The starting design was an antibody Fv directed against a YdhG-like domain-containing protein from Actinomycetes.

Target sequence: MGTVTDYLAAIDDAGRRAALTRVIDLARQVVPDAEEGMGYGMPALRHRGKPLVAVVWAAKHLSVFPFSSAVVDAVAGDLDGFSLSKGTIRFTEDRPVPDAVVARLVRLRADEIEGRR

Starting Fv: VH: DVQLQESGPSLVKPSQTLSLTCSVTGDSVSSGTWSWIRKFPGNRLEYMGYVDSSGKTQYNPSLKSRISITRDTSKNQYYLDLNSVTTEDTATYYCANLFKGYWGQGTLVTVSA VL: DIVLTQSPATLSVTPGNSVSLSCRASQSVLDFLHWYQQKSHESPRLLIKFADDSMSGIPSRFSGSGSGTDFTLSINSVETEDFGMYFCQQSGEDTQTFGGGTKLEIK

Co-folded model of the target and the binder:
């Protein structure tokens, strides 16, 4: 069993589970050989031995962690109205991160890991 | 409903191996990440390491040559072995799932001749 | 290792007043900073994770803020049950670390 797969399966709320699963599914489309593991103490997709992306639910929001403040900064212009911090993009089931933005942030993070940025 | 309980000796002699068991109820050690943390006299907490759902481990580099964390999913337990202890290893030892915030009650282990 | 410096080491407060506890990281941990309470003879209790996400069942007078290197735990209108030790913990790299703690005590 993988760390991310186990985390998602344990989410009782079907809407939360589907919203976070969608982010992970998009990440796997961008980086098909991503492996499940740990990133900074949480379940995460990993690429070439480094954390790629993680998702978490909280009582009032959902989060995407790209493990890079530069990646958050790079996509911030496409996320007007979302709550952002240095390492976090927050969203809700009613207002998901657009698929194109998820794909772009994952590609940017993968490029950092690969040394292309 | 999740409970973690440490068990093992309270007194260990220098140079021996400290061995502790964490028994988990209400959740499965086969999923998630399960850690050992210790608290020294003087209130300093030290992360020791974890074992994850795939059985992979990560250890604090300061302990890497002496530490082993293993699990037994059929008993729903995971374990700490710390080799070659000295009096500086005297501490209260906790098992924990840090991501979920589950902690055991802690067990004091004294290393003394 | 990332060093977490908590200040003040001891904070004396009269119940009903509000306090702020500081945690500073030696390098950025992004949002991967967590707060614990530990009372005498008890195990640590996770209050806040990811800088500002309160755990279920934690009284609303507790809140967290910060990102990067500077983090704050705020307790509005301290109650007598709140006295004890408070620790920050980072998971912004593989080797996790804890701060030295702030003791919250009655004035």

Residues are numbered sequentially along each chain rather than by an antibody scheme. Binder residues carry a VH or VL prefix, and those without one belong to the target. All structures were modeled, so every effect on binding described here is a prediction and not a measurement.

The light chain lay across the target's strands and neighboring loops. VL F32 and VL F50 shared a hydrophobic patch around M42 and F65, and VL L30 rested against F67 and G87. Around them, VL D31 hydrogen-bonded to S85 and T88, VL D53 to H61 and VL S91 to the backbone of Y40, while VL D52 formed a salt bridge with R90. From the heavy chain, VH F99 reached Y7, M42, P43 and V56, and the first two CDRs met D6 and M38. This design served as the first incumbent, the running best on which each round was built and against which it was judged.

Round 1 combined VL L30→H + VL D52→Y + VL G92→F. The leucine had contacted F67 and G87, the aspartate had paired with R90, and the glycine had grazed Y40. The set was predicted to be strongly deleterious. The variant could not be placed reliably on the target, so its contacts are unknown. Three new rings may have crowded the interface, but none can be blamed individually.

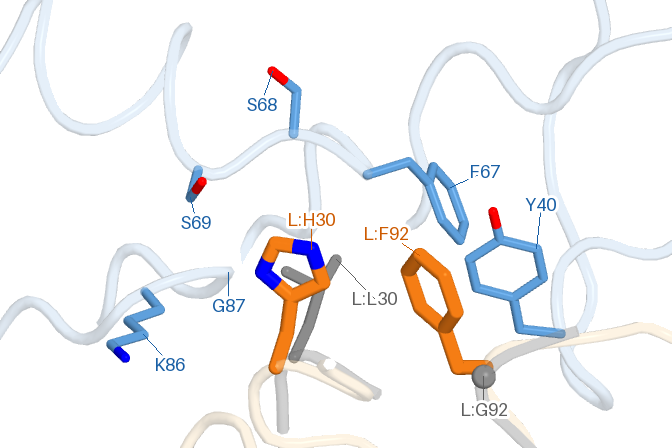
VL L30→H and VL G92→F overlaid on the earlier pose near target Y40, F67 and G87, with old side chains gray, new ones orange and target residues blue. In every panel, a dashed line is a polar contact in that particular model; the text counts only contacts that most of the models share.

Round 2 tested VH S31→K, at a CDR-H1 position that lay against D6 on a target helix. The predicted effect was neutral, and the incumbent stayed. The lysine only brushed D6, while VL L30 picked up a contact with S69. Although the charges were complementary, no salt bridge appeared, perhaps because the flexible lysine was as well served by solvent.

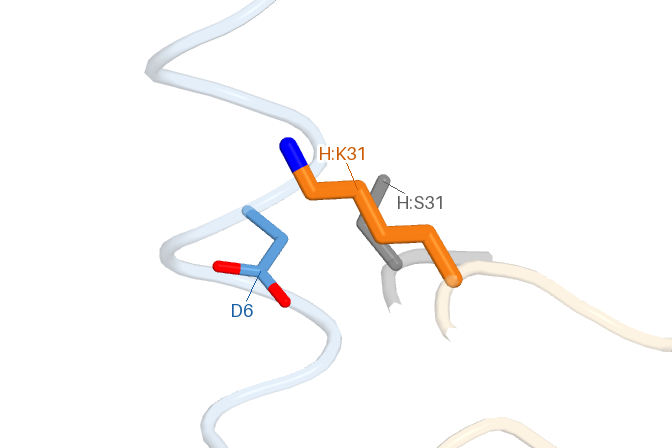
VH S31→K beside target D6.

In round 3, VH S31→N replaced the same serine next to D6. This mutation was also predicted to be neutral and was not kept. Asparagine made only marginal contact with the aspartate, suggesting a position that tolerated different polar side chains and contributed little.

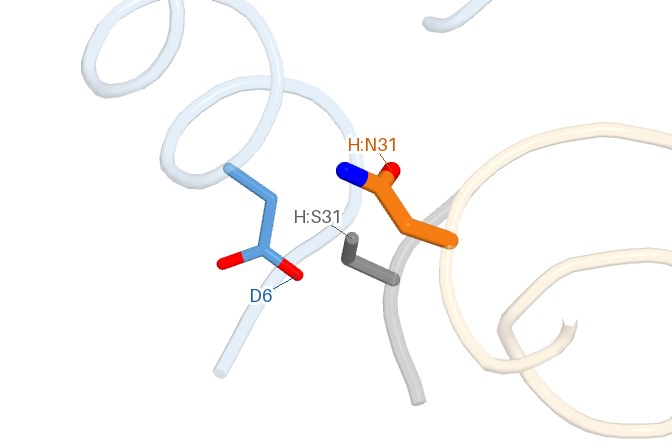
VH S31→N beside target D6.

Round 4 introduced VL D52→T in CDR-L2, where the aspartate had formed the salt bridge with R90. It was predicted to be strongly beneficial and became the incumbent. Threonine scarcely reached R90, so the contacts alone do not explain the gain. One possibility is that the ion pair had not repaid the cost of stripping water from a carboxylate, particularly with VL D31 and VL D53 adding negative charge nearby.

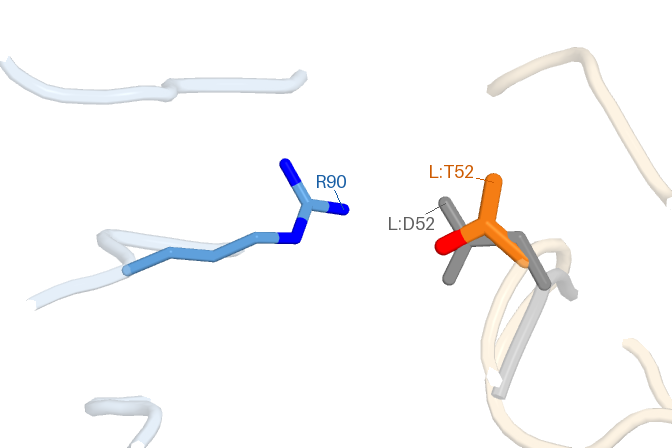
VL D52→T next to target R90.

Round 5 paired VL L30→M + VL D31→T in CDR-L1. The leucine had touched F67 and G87, and the aspartate had hydrogen-bonded to S85, T88 and the backbone of G87 and T88. The pair was predicted to be highly beneficial, and both mutations were carried forward. Methionine kept the leucine's contacts and extended to S68 and K86, while threonine retained a hydrogen bond only to T88. A flexible side chain may have fitted between these loops better, and shedding another carboxylate may have helped, but the contributions were not separated.

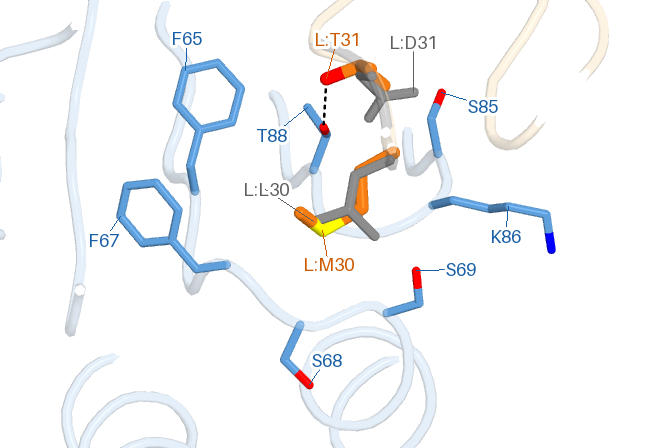
VL L30→M + VL D31→T among target F67, S68, S85, K86 and T88.

Round 6 made the mutation VL F50→L, at a ring seated on M42, V56 and F65. The prediction was strongly deleterious, leaving the incumbent in place. Leucine reached the same residues, and VH F99 added a contact with G41. Touching the same partners was evidently not enough: a broad aromatic face probably covered this hydrophobic patch more completely than a smaller, branched side chain.

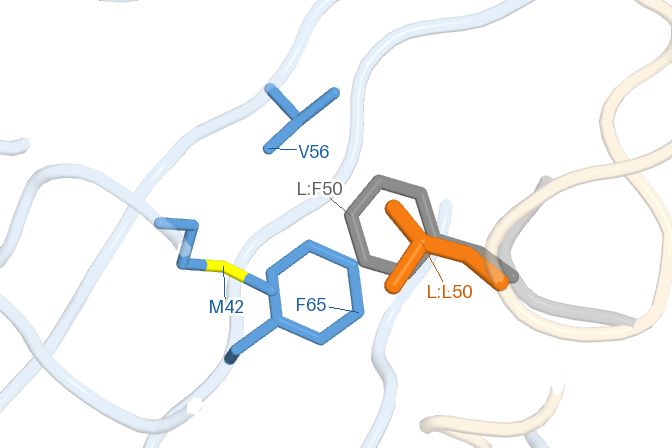
VL F50→L against target M42, V56 and F65.

In round 7, VL E93→G altered a CDR-L3 residue that made only glancing contact with Y40. The mutation was predicted to be deleterious and was dropped. Glycine touched Y40 just as lightly, so the contacts offer no explanation. Added loop flexibility or the loss of a longer-range electrostatic attraction could have been responsible.

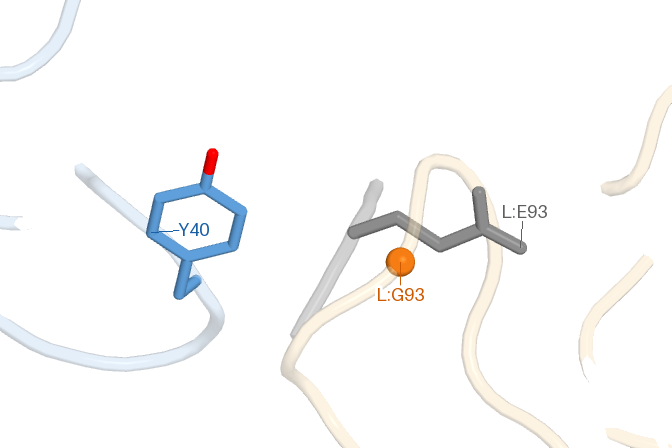
VL E93→G near target Y40.

Round 8 brought together VH S30→A + VH S31→K + VL T95→G. Of the original residues, only VH S31 met the target, and by now it merely skimmed D6. The combination was predicted to be beneficial and became the incumbent. The lysine settled against D6, while the alanine and glycine made no lasting target contact. Elsewhere, VL M30 gained contact with Y40, and VL E93 both leaned on Y40 and hydrogen-bonded to its backbone. A shift in CDR-L3 may have tightened the fit there, but no single mutation can be credited, and the lysine alone had been neutral in an earlier background.

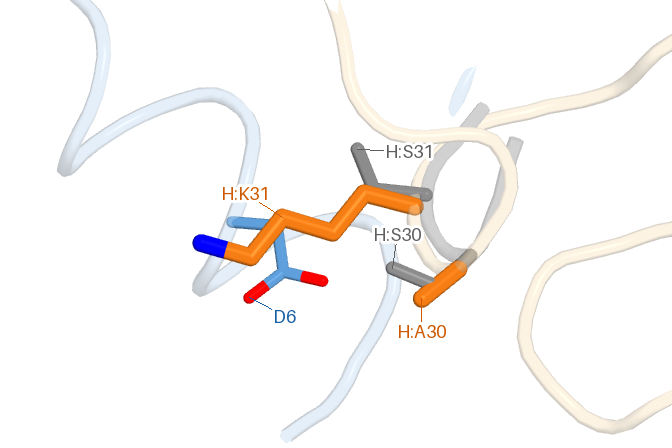
VH S30→A + VH S31→K near target D6.

Round 9 tried VL F50→M + VL G92→L, replacing the ring on M42, V56 and F65 and the glycine at the edge of Y40. Together they were predicted to be strongly deleterious and were discarded. Methionine kept M42 and F65 but missed V56. Leucine pressed against Y40, while neighboring VL E93 lost its hydrogen bond to that residue's backbone and a contact with P51. Loss of the ring, as in round 6, and displacement of CDR-L3 were both plausible causes.

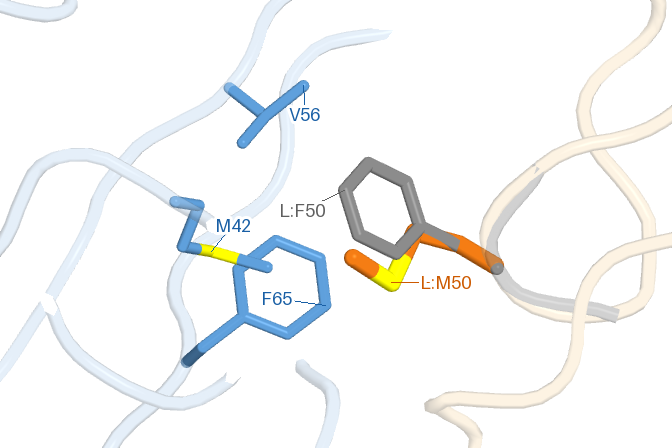
VL F50→M against target M42, V56 and F65.

Round 10 examined VH F99→L + VL T52→R. The phenylalanine had spanned Y7, M42, P43 and V56, and the threonine had been just within reach of R90. This pair was predicted to be deleterious, so the incumbent stood. Leucine contacted only G41 and M42, and VH K31 came away from D6. Arginine hydrogen-bonded to S83 but brought its positive charge up against R90. Reduced hydrophobic coverage, charge repulsion or both probably outweighed the new bond.

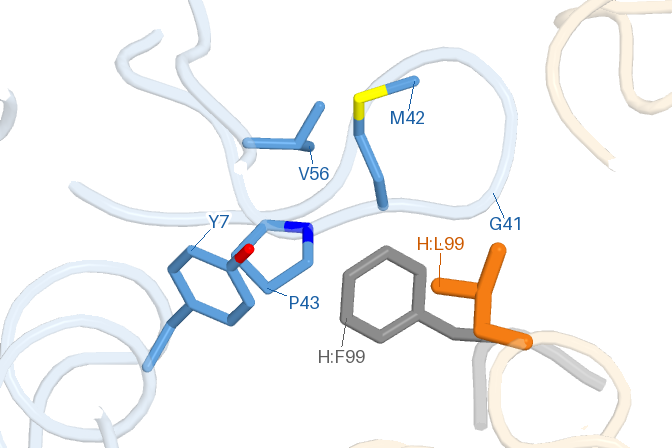
VH F99→L among target Y7, G41, M42, P43 and V56.

Round 11 combined VL D53→S + VL S91→Q. The aspartate had rested on A58 and hydrogen-bonded to H61, and the serine had bonded to the backbone of Y40. A strongly deleterious effect was predicted, and neither mutation was kept. The new serine hardly reached H61, and glutamine lay against Y40 and G41 without the backbone bond. Both hydrogen bonds may have depended on side-chain length, although their separate costs were not resolved.

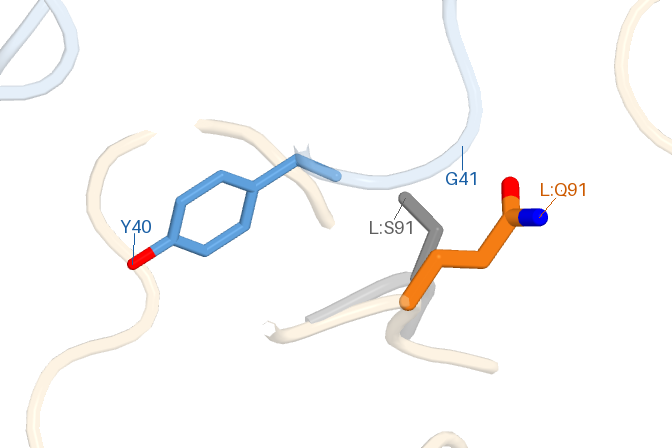
VL S91→Q beside target Y40 and G41.

In round 12, VL T31→M + VL F32→L replaced the threonine bonded to T88 and the ring nestled among Y40, M42, F65 and F67. The variant was predicted to be severely deleterious and was set aside. Modeling gave no dependable binding arrangement, so new contacts could not be assigned. Removing a hydroxyl and shrinking a central aromatic residue together may have left CDR-L1 poorly anchored.

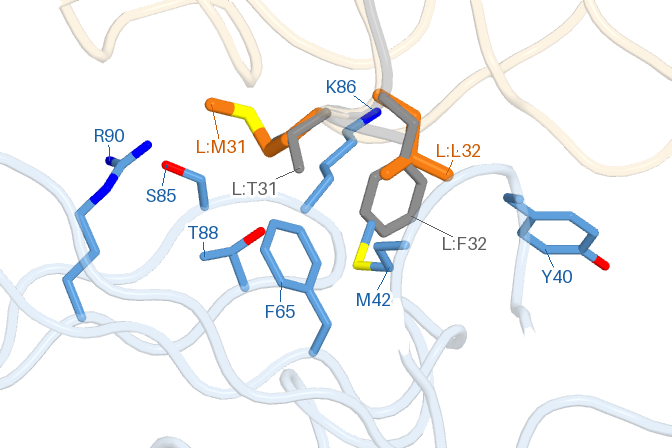
VL T31→M + VL F32→L near target Y40, M42, F65 and T88.

Round 13 tested VL D53→M alone, at the aspartate that met A58 and H61. It was predicted to be deleterious and was not adopted. Methionine preserved the A58 contact but lost the hydrogen bond to H61, and VL S91 moved against Y40. The site appeared to need a polar partner for the histidine more than additional hydrophobic surface.

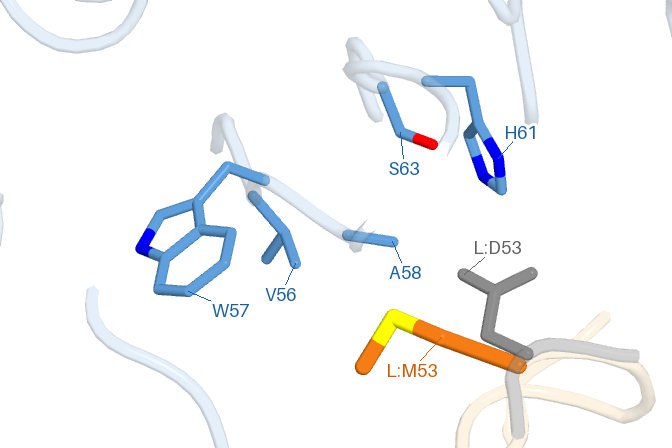
VL D53→M near target A58 and H61.

Round 14 placed VL D53→K at the same position beside A58 and H61. The mutation was predicted to be strongly deleterious, and the aspartate was retained. Lysine stayed against A58 and hydrogen-bonded to the backbone of W57 instead of to H61. VH K31 lost D6, while VH S53 bonded to it, VH D52 met T3 and VL S91 met Y40. These additions did not compensate, possibly because a positive charge was poorly suited to a surface bearing H61 and R90.

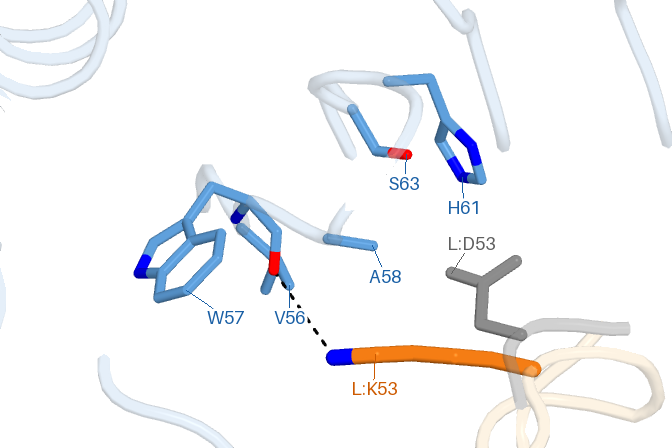
VL D53→K near target W57, A58 and H61.

Round 15 introduced VH K31→R + VH T33→V + VL F32→W. The lysine had contacted D6, the threonine had grazed M38, and the phenylalanine had sat among Y40, M42, F65 and F67. The three together were predicted to be strongly deleterious and were rejected. Arginine kept D6, valine made firmer contact with M38, tryptophan met the same residues as before, and VH S53 bonded to D6. Nothing in these contacts explains the loss, though the larger indole may have strained a site fitted to phenylalanine.

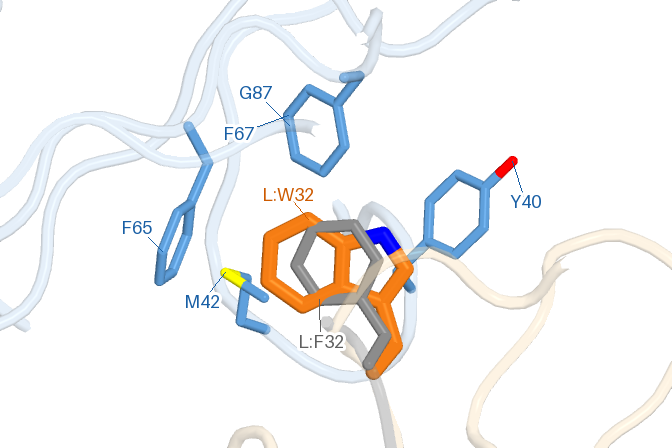
VL F32→W among target Y40, M42, F65 and F67.

Round 16 applied VH K31→S + VL M30→L + VL D53→E. The lysine had lain against D6, the methionine across Y40, F67, S68, K86 and G87, and the aspartate against A58 and H61. The predicted outcome was deleterious, and the incumbent was unchanged. Serine still touched D6, but leucine retained only F67 and K86. Glutamate kept the H61 bond and formed a salt bridge with R90 while leaving A58, and VH D52 and VH S53 engaged T3 and D6, respectively. The shorter reach of leucine or the altered CDR-L2 fit could account for the result.

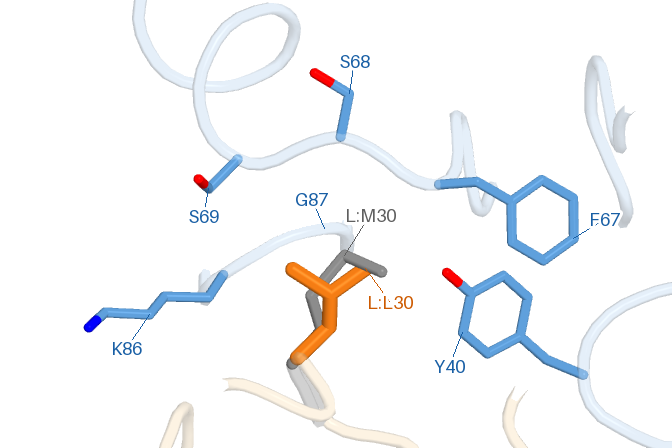
VL M30→L near target Y40, F67, S68, K86 and G87.

The best design overall was the incumbent from round 8, carrying VH S30→A + VH S31→K + VL L30→M + VL D31→T + VL D52→T + VL T95→G. It was predicted to bind far better than the starting Fv, and its interface was modeled with confidence. In that model VL E93 also formed a salt bridge with R46, and framework residue VL S67 touched K86.

Final Fv: VH: DVQLQESGPSLVKPSQTLSLTCSVTGDSVAKGTWSWIRKFPGNRLEYMGYVDSSGKTQYNPSLKSRISITRDTSKNQYYLDLNSVTTEDTATYYCANLFKGYWGQGTLVTVSA VL: DIVLTQSPATLSVTPGNSVSLSCRASQSVMTFLHWYQQKSHESPRLLIKFATDSMSGIPSRFSGSGSGTDFTLSINSVETEDFGMYFCQQSGEDGQTFGGGTKLEIK

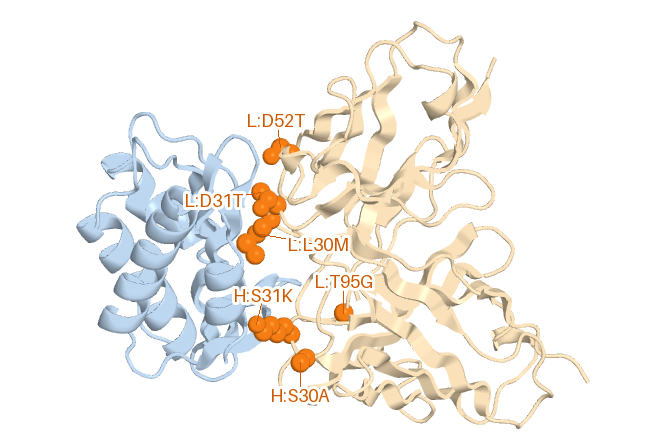
The final complex, with the target pale blue, the binder pale orange and the side chains that differ from the start shown as orange spheres.

On this target, the predictions favored aromatic coverage of the hydrophobic surface around Y40, M42, V56, F65 and F67, supplied by phenylalanines at VL 32, VL 50 and VH 99. Every variant replacing one of them lost ground, although only VL 50 was tested alone. At the adjoining loops, they favored a flexible methionine at VL 30 together with a threonine at VL 31 bonded to T88.

At the polar rim, the predictions favored aspartate at VL 53 for H61, serine at VL 91 for the Y40 backbone, and glutamate at VL 93 near Y40 and R46. A small, uncharged threonine was preferred at VL 52, and neither salt bridge to R90 belonged to the better design in its comparison. VH 31 was comparatively tolerant. The changes to avoid were smaller side chains on the hydrophobic patch and positive charge at VL 53. On the weaker evidence of combined mutations, the same held for arginine at VL 52, tryptophan at VL 32 and bulk at VL 91 or VL 92.